User: My target is the Pseudomonas type III chaperone protein ShcF.

Target sequence: MKTNFDRWVDALIARYKLPTPPGKQFEDEVYRFMVNDDIPVKIYGERDGCIYLHSTLGAYQDKYEGFSRELLQANDFSLKKTCLILGLDNQYNLILHARLLPADIEGAQGVASFEHFIDSSSAIKNHFNLK

Starting nanobody, numbered sequentially rather than by an antibody scheme: EVQLVESGGGLVQAGESLRLSCAASGSISGISSYGWYRQPPGKQREGVAAIGDRNISQYAESVKGRFAISKANAKNTVYLQMNSLRPEDTAVYYCKVEDDKQPYWGQGTQVTVSS

Expert: All structures and binding outcomes here are computed predictions, not measurements.

User: Does Gly52Arg, in the nanobody's CDR2, make it a weaker binder?

Expert: Yes, it is predicted to be far weaker. Gly52 only grazes target Tyr16, Lys17 and Leu18, and with arginine there the binder cannot be placed reliably. Glycine has no side chain, so arginine may need room that this close approach lacks.

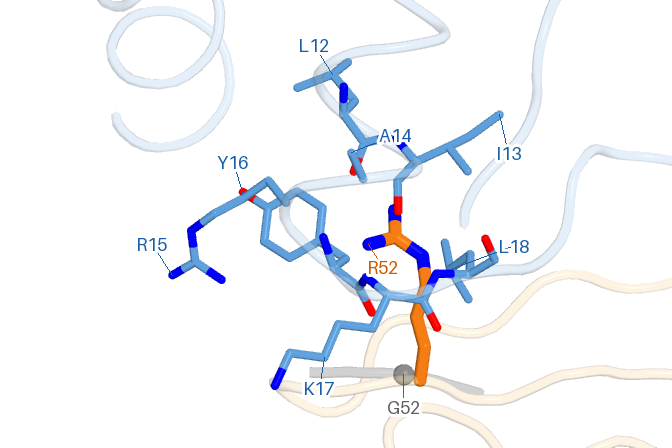
Gly52Arg overlaid on the starting pose, with the old residue gray, the new side chain orange and target residues, including Tyr16, Lys17 and Leu18, blue. Only one of the repeated predictions is pictured each time, with dashes for its possible hydrogen bonds; a bond that most other predictions lack is treated as absent in the text.

User: Would you expect Asp53Tyr with Ser57Thr, both in CDR2, to destabilise the complex?

Expert: Yes, it is likely to be greatly destabilised. In the starting design, our baseline, Asp53 forms a salt bridge with target Lys17 and a backbone hydrogen bond with Tyr16, while Ser57 pairs with the backbone of target Met34. The mutant has no dependable pose, and neither mutation can be singled out.

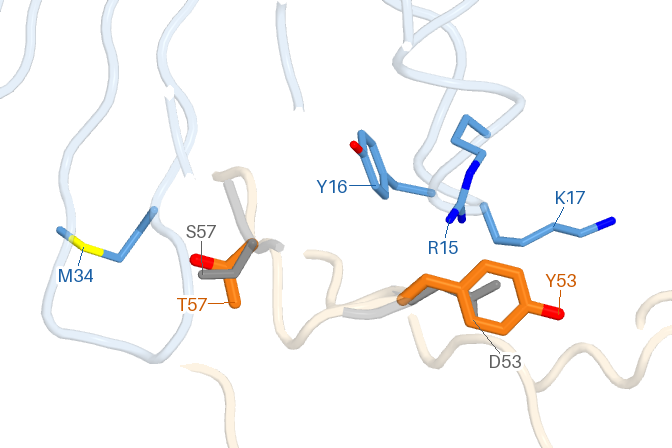
Asp53Tyr and Ser57Thr with target Tyr16, Lys17 and Met34.

User: Would ordering Gly52Ile give me a better binder?

Expert: No, a much worse one is predicted, again without a clear binding mode. A branched hydrocarbon fares like charged arginine, suggesting that the problem beside target Tyr16 to Leu18 is size or backbone shape more than charge.

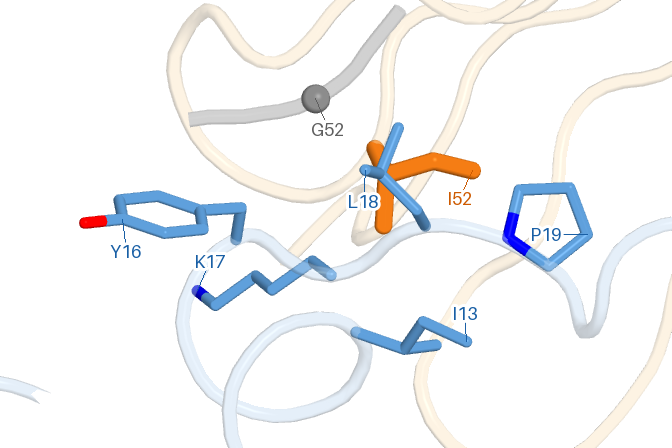
Gly52Ile overlaid on the baseline pose, beside target Tyr16 to Pro19.

User: My colleague thinks the CDR2 pair Asp53Leu and Gln58Tyr binds more poorly than the baseline. Is that true?

Expert: No, predicted binding is comparable, and the baseline stays. Leu53 gives up the salt bridge to target Lys17 but keeps the packing and backbone bond. Gln58 touches target Leu18 and Phe33 and bonds to the Arg32 backbone, whereas Tyr58 lies against Leu18, Pro19, Pro21 and Pro22. Gains and losses may cancel.

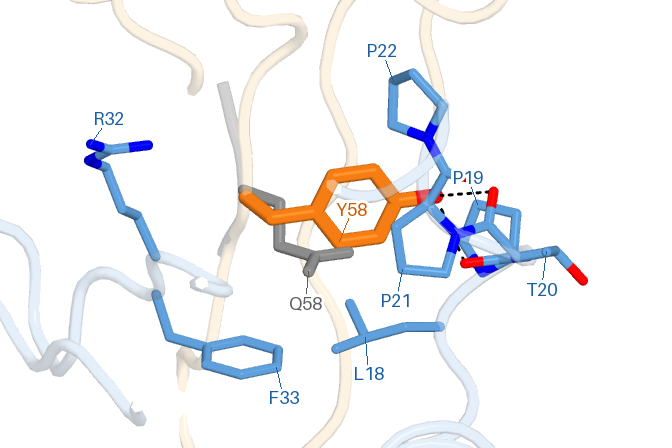
Gln58Tyr with target Leu18 to Pro22, Arg32 and Phe33.

User: Does Gln58Trp alone weaken binding?

Expert: No, it is predicted to strengthen it, and this design becomes the baseline. Tryptophan trades glutamine's contacts with target Arg32 and Phe33 for packing along the loop from Leu18 to Pro22, plus a hydrogen bond to the Pro19 backbone. Aromatic rings sit well against prolines, which probably explains the gain. Binder Asn55 also gains a hydrogen bond to target Asn36.

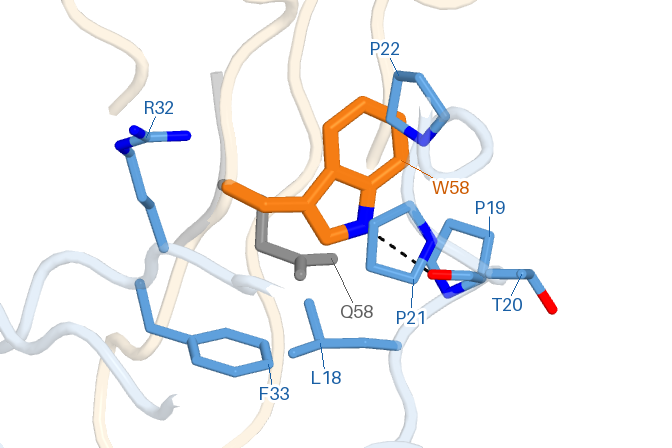
Gln58Trp with target Leu18 to Pro22, Arg32 and Phe33.

User: Should I expect Gly52Met with Ser57Ala to destabilise the complex?

Expert: Yes, the predicted loss is large. Met52 adds packing against target Tyr16 and Leu18, but the binder loses hydrogen bonds from Asp53 to target Tyr16 and from Ser33 to target Lys17, perhaps because methionine displaces its neighbours. Ala57 keeps the backbone pairing with target Met34 but lacks serine's additional hydrogen bond. Either mutation could contribute.

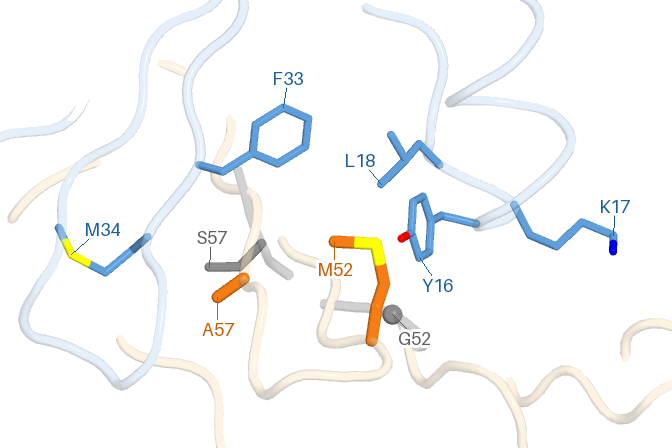
Gly52Met and Ser57Ala with target Tyr16, Leu18 and Met34.

User: Would Ile56Phe, in CDR2, be a better binder to order?

Expert: No, it is predicted to be far worse. Ile56 rests against target Tyr16, Phe33 and Val35, and phenylalanine also reaches Leu18 and Phe114. However, binder Arg54 loses its salt bridge to target Glu115, and binder Asn55 a hydrogen bond to target Asn36. The ring may fit only by disturbing these polar contacts.

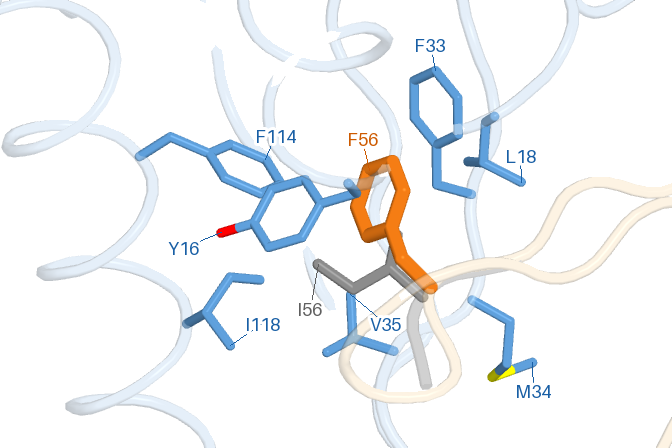
Ile56Phe with target Tyr16, Leu18, Phe33, Val35 and Phe114.

User: My colleague expects poorer binding from Ser33Thr, in CDR1, combined with Asp53Leu. Do you agree?

Expert: No, predicted binding is stronger, and both mutations join Trp58 in the baseline. Thr33 keeps serine's hydrogen bond to the target Lys17 backbone. Leu53 retains the packing on target Tyr16 and Lys17 without the salt bridge, and binder Ile56 now touches target Leu18. More nonpolar surface may suit this patch, though the credit cannot be divided between the mutations.

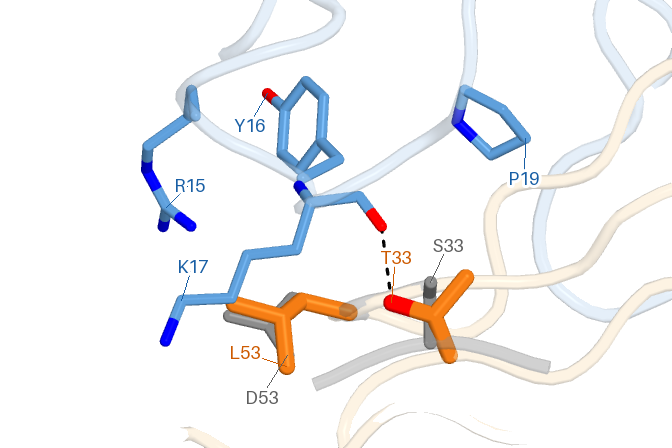
Ser33Thr and Asp53Leu with target Tyr16, Lys17 and Pro19.

User: I wonder whether Ile56Gly makes this a weaker binder.

Expert: Yes, far weaker in the prediction, which finds no trustworthy arrangement. Glycine removes the side chain that meets target Tyr16, Leu18 and Phe33, probably leaving a hydrophobic gap and loosening CDR2.

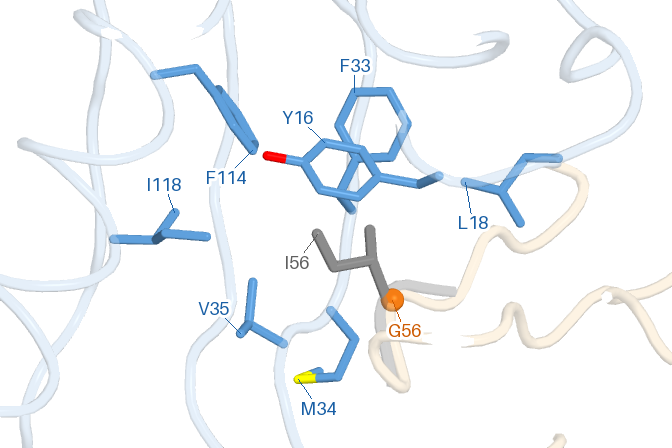
Ile56Gly overlaid on the baseline pose, with target Tyr16, Leu18 and Phe33.

User: Would Arg54Lys with Tyr59Ser, both in CDR2, destabilise the complex?

Expert: No, stability likely stays about the same, so the baseline is unchanged. Arg54 forms salt bridges with target Glu115 and Asp119. Lysine keeps the first and still lies against target Tyr16, though near the positive Arg15. Tyr59 only brushes target Met34, so little seems lost when serine makes no lasting contact.

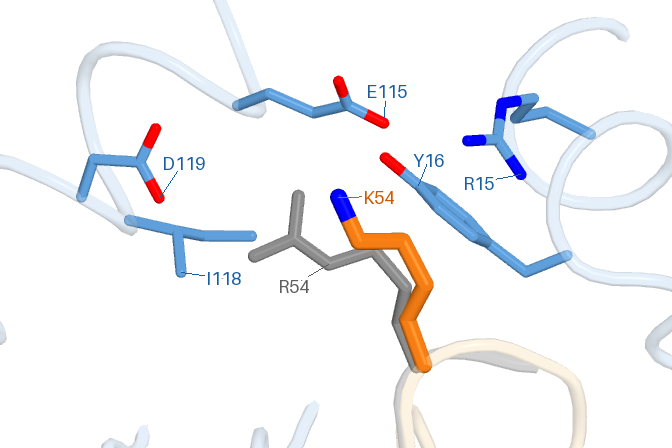
Arg54Lys with target Arg15, Tyr16, Glu115 and Asp119.

User: Would ordering Ser32Phe, in CDR1, with Gly52Ser improve on what I have?

Expert: No, the design is predicted to be much worse. Phe32 touches target Lys17 as serine does. Ser52 adds hydrogen bonds to the backbone of target Tyr16 and Lys17 and contacts Leu18, while binder Trp58 loses its own contact with that leucine. These contacts do not readily explain so large a drop.

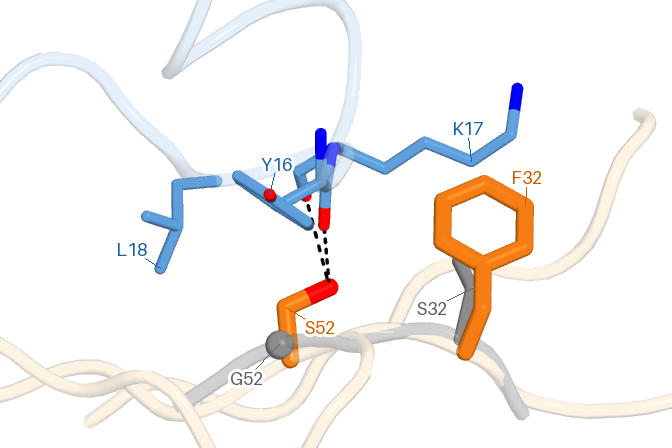
Ser32Phe and Gly52Ser with target Tyr16, Lys17 and Leu18.

User: Is it true, as my colleague thinks, that Arg54Asp with Trp58Phe binds more poorly?

Expert: Yes, far more poorly by prediction, with no convincing pose. Aspartate would put a negative charge where arginine pairs with target Glu115 and Asp119. Phenylalanine offers the target's proline loop a smaller ring with no hydrogen bond donor. Both are plausible causes.

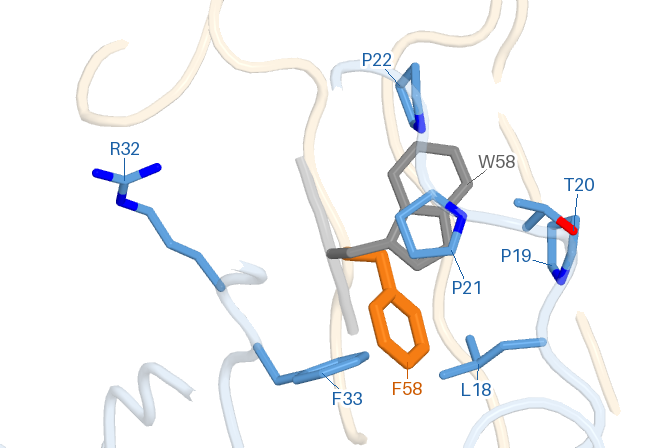
Trp58Phe overlaid on the baseline pose, along target Leu18 to Pro22.

User: Does Thr33Lys together with Ala50Phe, in CDR2, weaken the binder?

Expert: Yes, it is predicted to be weaker. Lys33 lies along target Lys17 to Pro19 but lacks threonine's hydrogen bond, and Phe50 extends alanine's contact with target Pro19 to Pro21. Meanwhile binder Ile56 and Trp58 lose touch with target Leu18, and Arg54 loses its bridge to target Glu115. The added bulk may shift the binder away from better contacts.

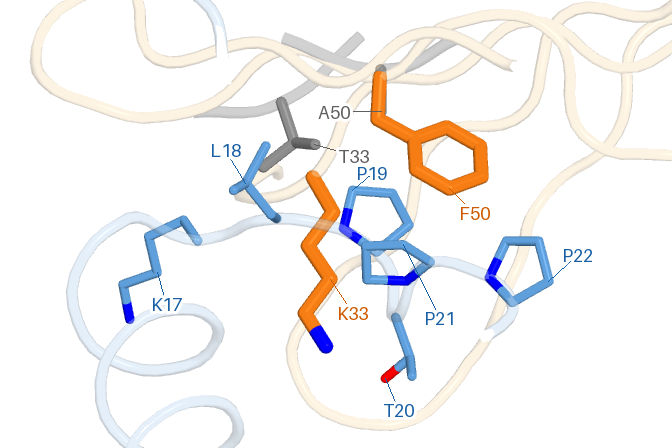
Thr33Lys and Ala50Phe with target Lys17 to Pro22.

User: Do you expect Ile56Val with Tyr59Asp to destabilise the complex?

Expert: No, it is likely stabilised, and this design becomes the baseline. Though smaller, Val56 keeps the contacts with target Tyr16, Leu18 and Phe33 and adds Val35. Asp59 replaces a marginal contact with a salt bridge and a backbone hydrogen bond to target Arg32. Charge pairing and a neater hydrophobic fit may both help, but neither is tested alone.

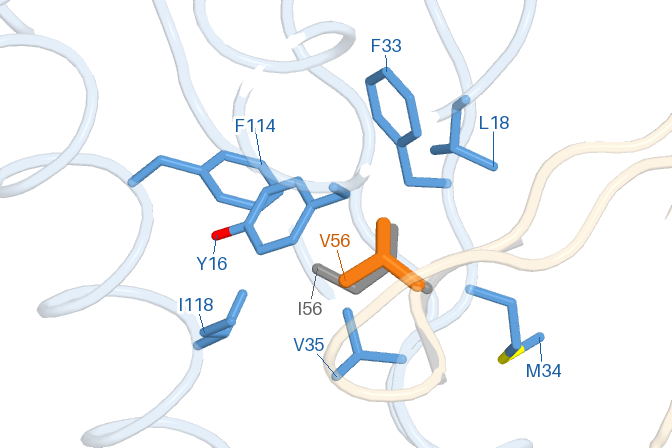
Ile56Val with target Tyr16, Leu18, Phe33 and Val35.

User: Would I get a better binder by ordering Ser57Tyr with the CDR3 mutation Asp100Glu?

Expert: No, a worse one is predicted. Tyr57 keeps the backbone pairing with target Met34, rests against Met34 and Asp37 and hydrogen bonds to the latter, but loses serine's extra bond to Met34. Glu100 drops aspartate's salt bridge to target Lys17, and binder Asp59 loses its backbone bond to target Arg32. These losses seem to outweigh the new contacts.

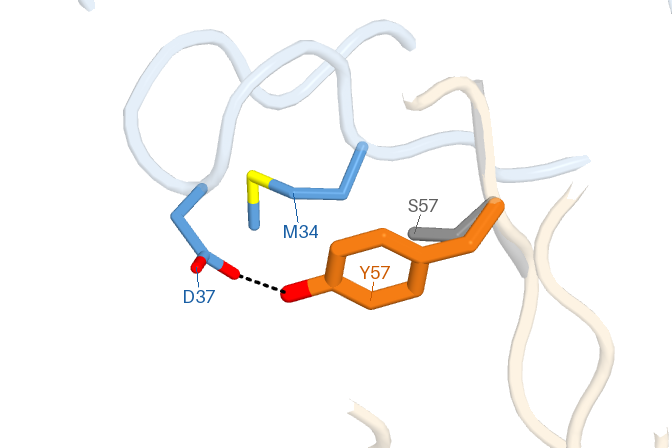
Ser57Tyr with target Met34 and Asp37.

User: My colleague suspects Gly52Leu with Arg54Ser binds less well than the baseline. What is your view?

Expert: The prediction agrees: binding is far poorer and the pose uncertain. Leucine probably crowds target Tyr16 and Leu18, while serine cannot replace arginine's salt bridges to target Glu115 and Asp119.

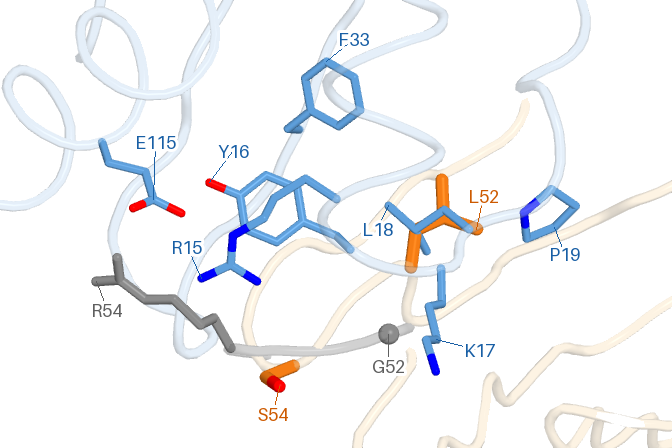
Gly52Leu and Arg54Ser overlaid on the baseline pose, with target Tyr16, Leu18 and Glu115.

User: Is the binder weaker with Gly52Asp and Ser57Gly?

Expert: Yes, it is predicted to be much weaker, with no reliable placement. Aspartate would bring bulk and charge close to target Tyr16 and Leu18. Gly57 lacks the hydroxyl that bonds to target Met34 and may make the paired backbone too flexible.

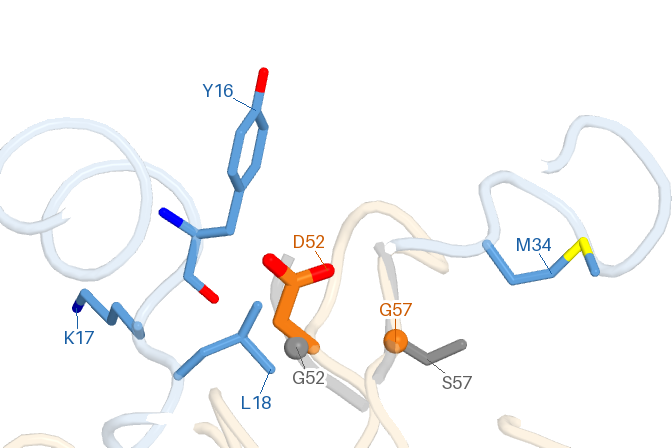
Gly52Asp and Ser57Gly overlaid on the baseline pose, with target Tyr16, Leu18 and Met34.

User: Would Gly52Leu with Asn55Phe, also in CDR2, destabilise the complex?

Expert: Yes, likely severely, and no credible pose emerges. Asn55 holds target Asn36 through backbone and side-chain hydrogen bonds, and phenylalanine cannot supply the latter. Its share is unclear, since replacing Gly52 may be enough to cause the loss.

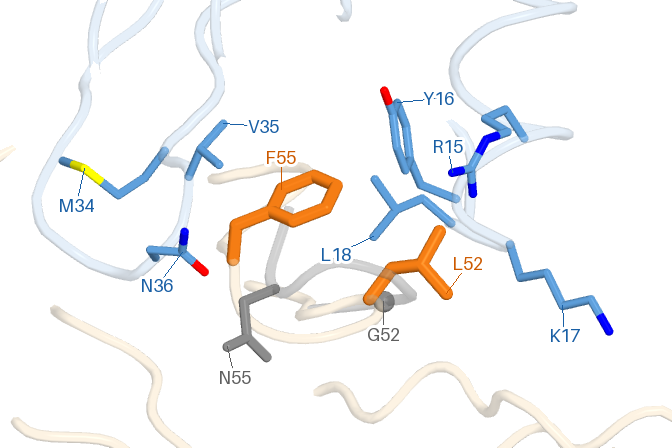
Gly52Leu and Asn55Phe overlaid on the baseline pose, with target Tyr16, Leu18 and Asn36.

User: Which design is best overall?

Expert: The one carrying Ser33Thr, Asp53Leu, Ile56Val, Gln58Trp and Tyr59Asp. It is predicted to bind far better than the starting nanobody, with a confidently modelled interface.

Its sequence: EVQLVESGGGLVQAGESLRLSCAASGSISGISTYGWYRQPPGKQREGVAAIGLRNVSWDAESVKGRFAISKANAKNTVYLQMNSLRPEDTAVYYCKVEDDKQPYWGQGTQVTVSS

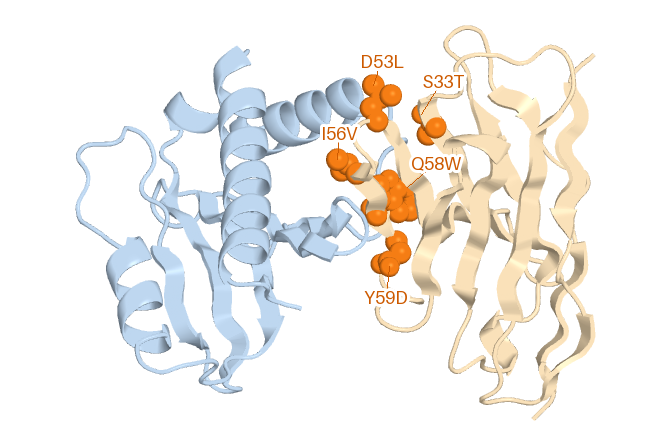
The whole final complex, with the target pale blue, the binder pale orange and side chains that differ from the start as orange spheres.

User: What does this target want from a binder?

Expert: The predictions favor an interface carried by CDR2, with the backbones of binder positions 53, 55 and 57 bonded to target Tyr16, Asn36 and Met34. Asparagine at 55 and serine at 57 add further hydrogen bonds. The clearest gain is tryptophan at 58, against the target's proline-rich loop. Position 56 suits valine or isoleucine, while glycine appears too small and phenylalanine too large.

Around that core, they favor a positive side chain at 54 facing target Glu115 and Asp119, and aspartates at 59 and 100 facing target Arg32 and Lys17. Binder Thr33 and Leu53 do well together beside target Lys17. These preferences come from paired mutations, so they are less certain individually.

Above all, the predictions favor keeping glycine at 52, since every design that replaces it fares far worse. They also argue, more tentatively, against a negative charge at 54 and extra bulk at 33, 50 or 57, where new contacts come with the loss of existing ones.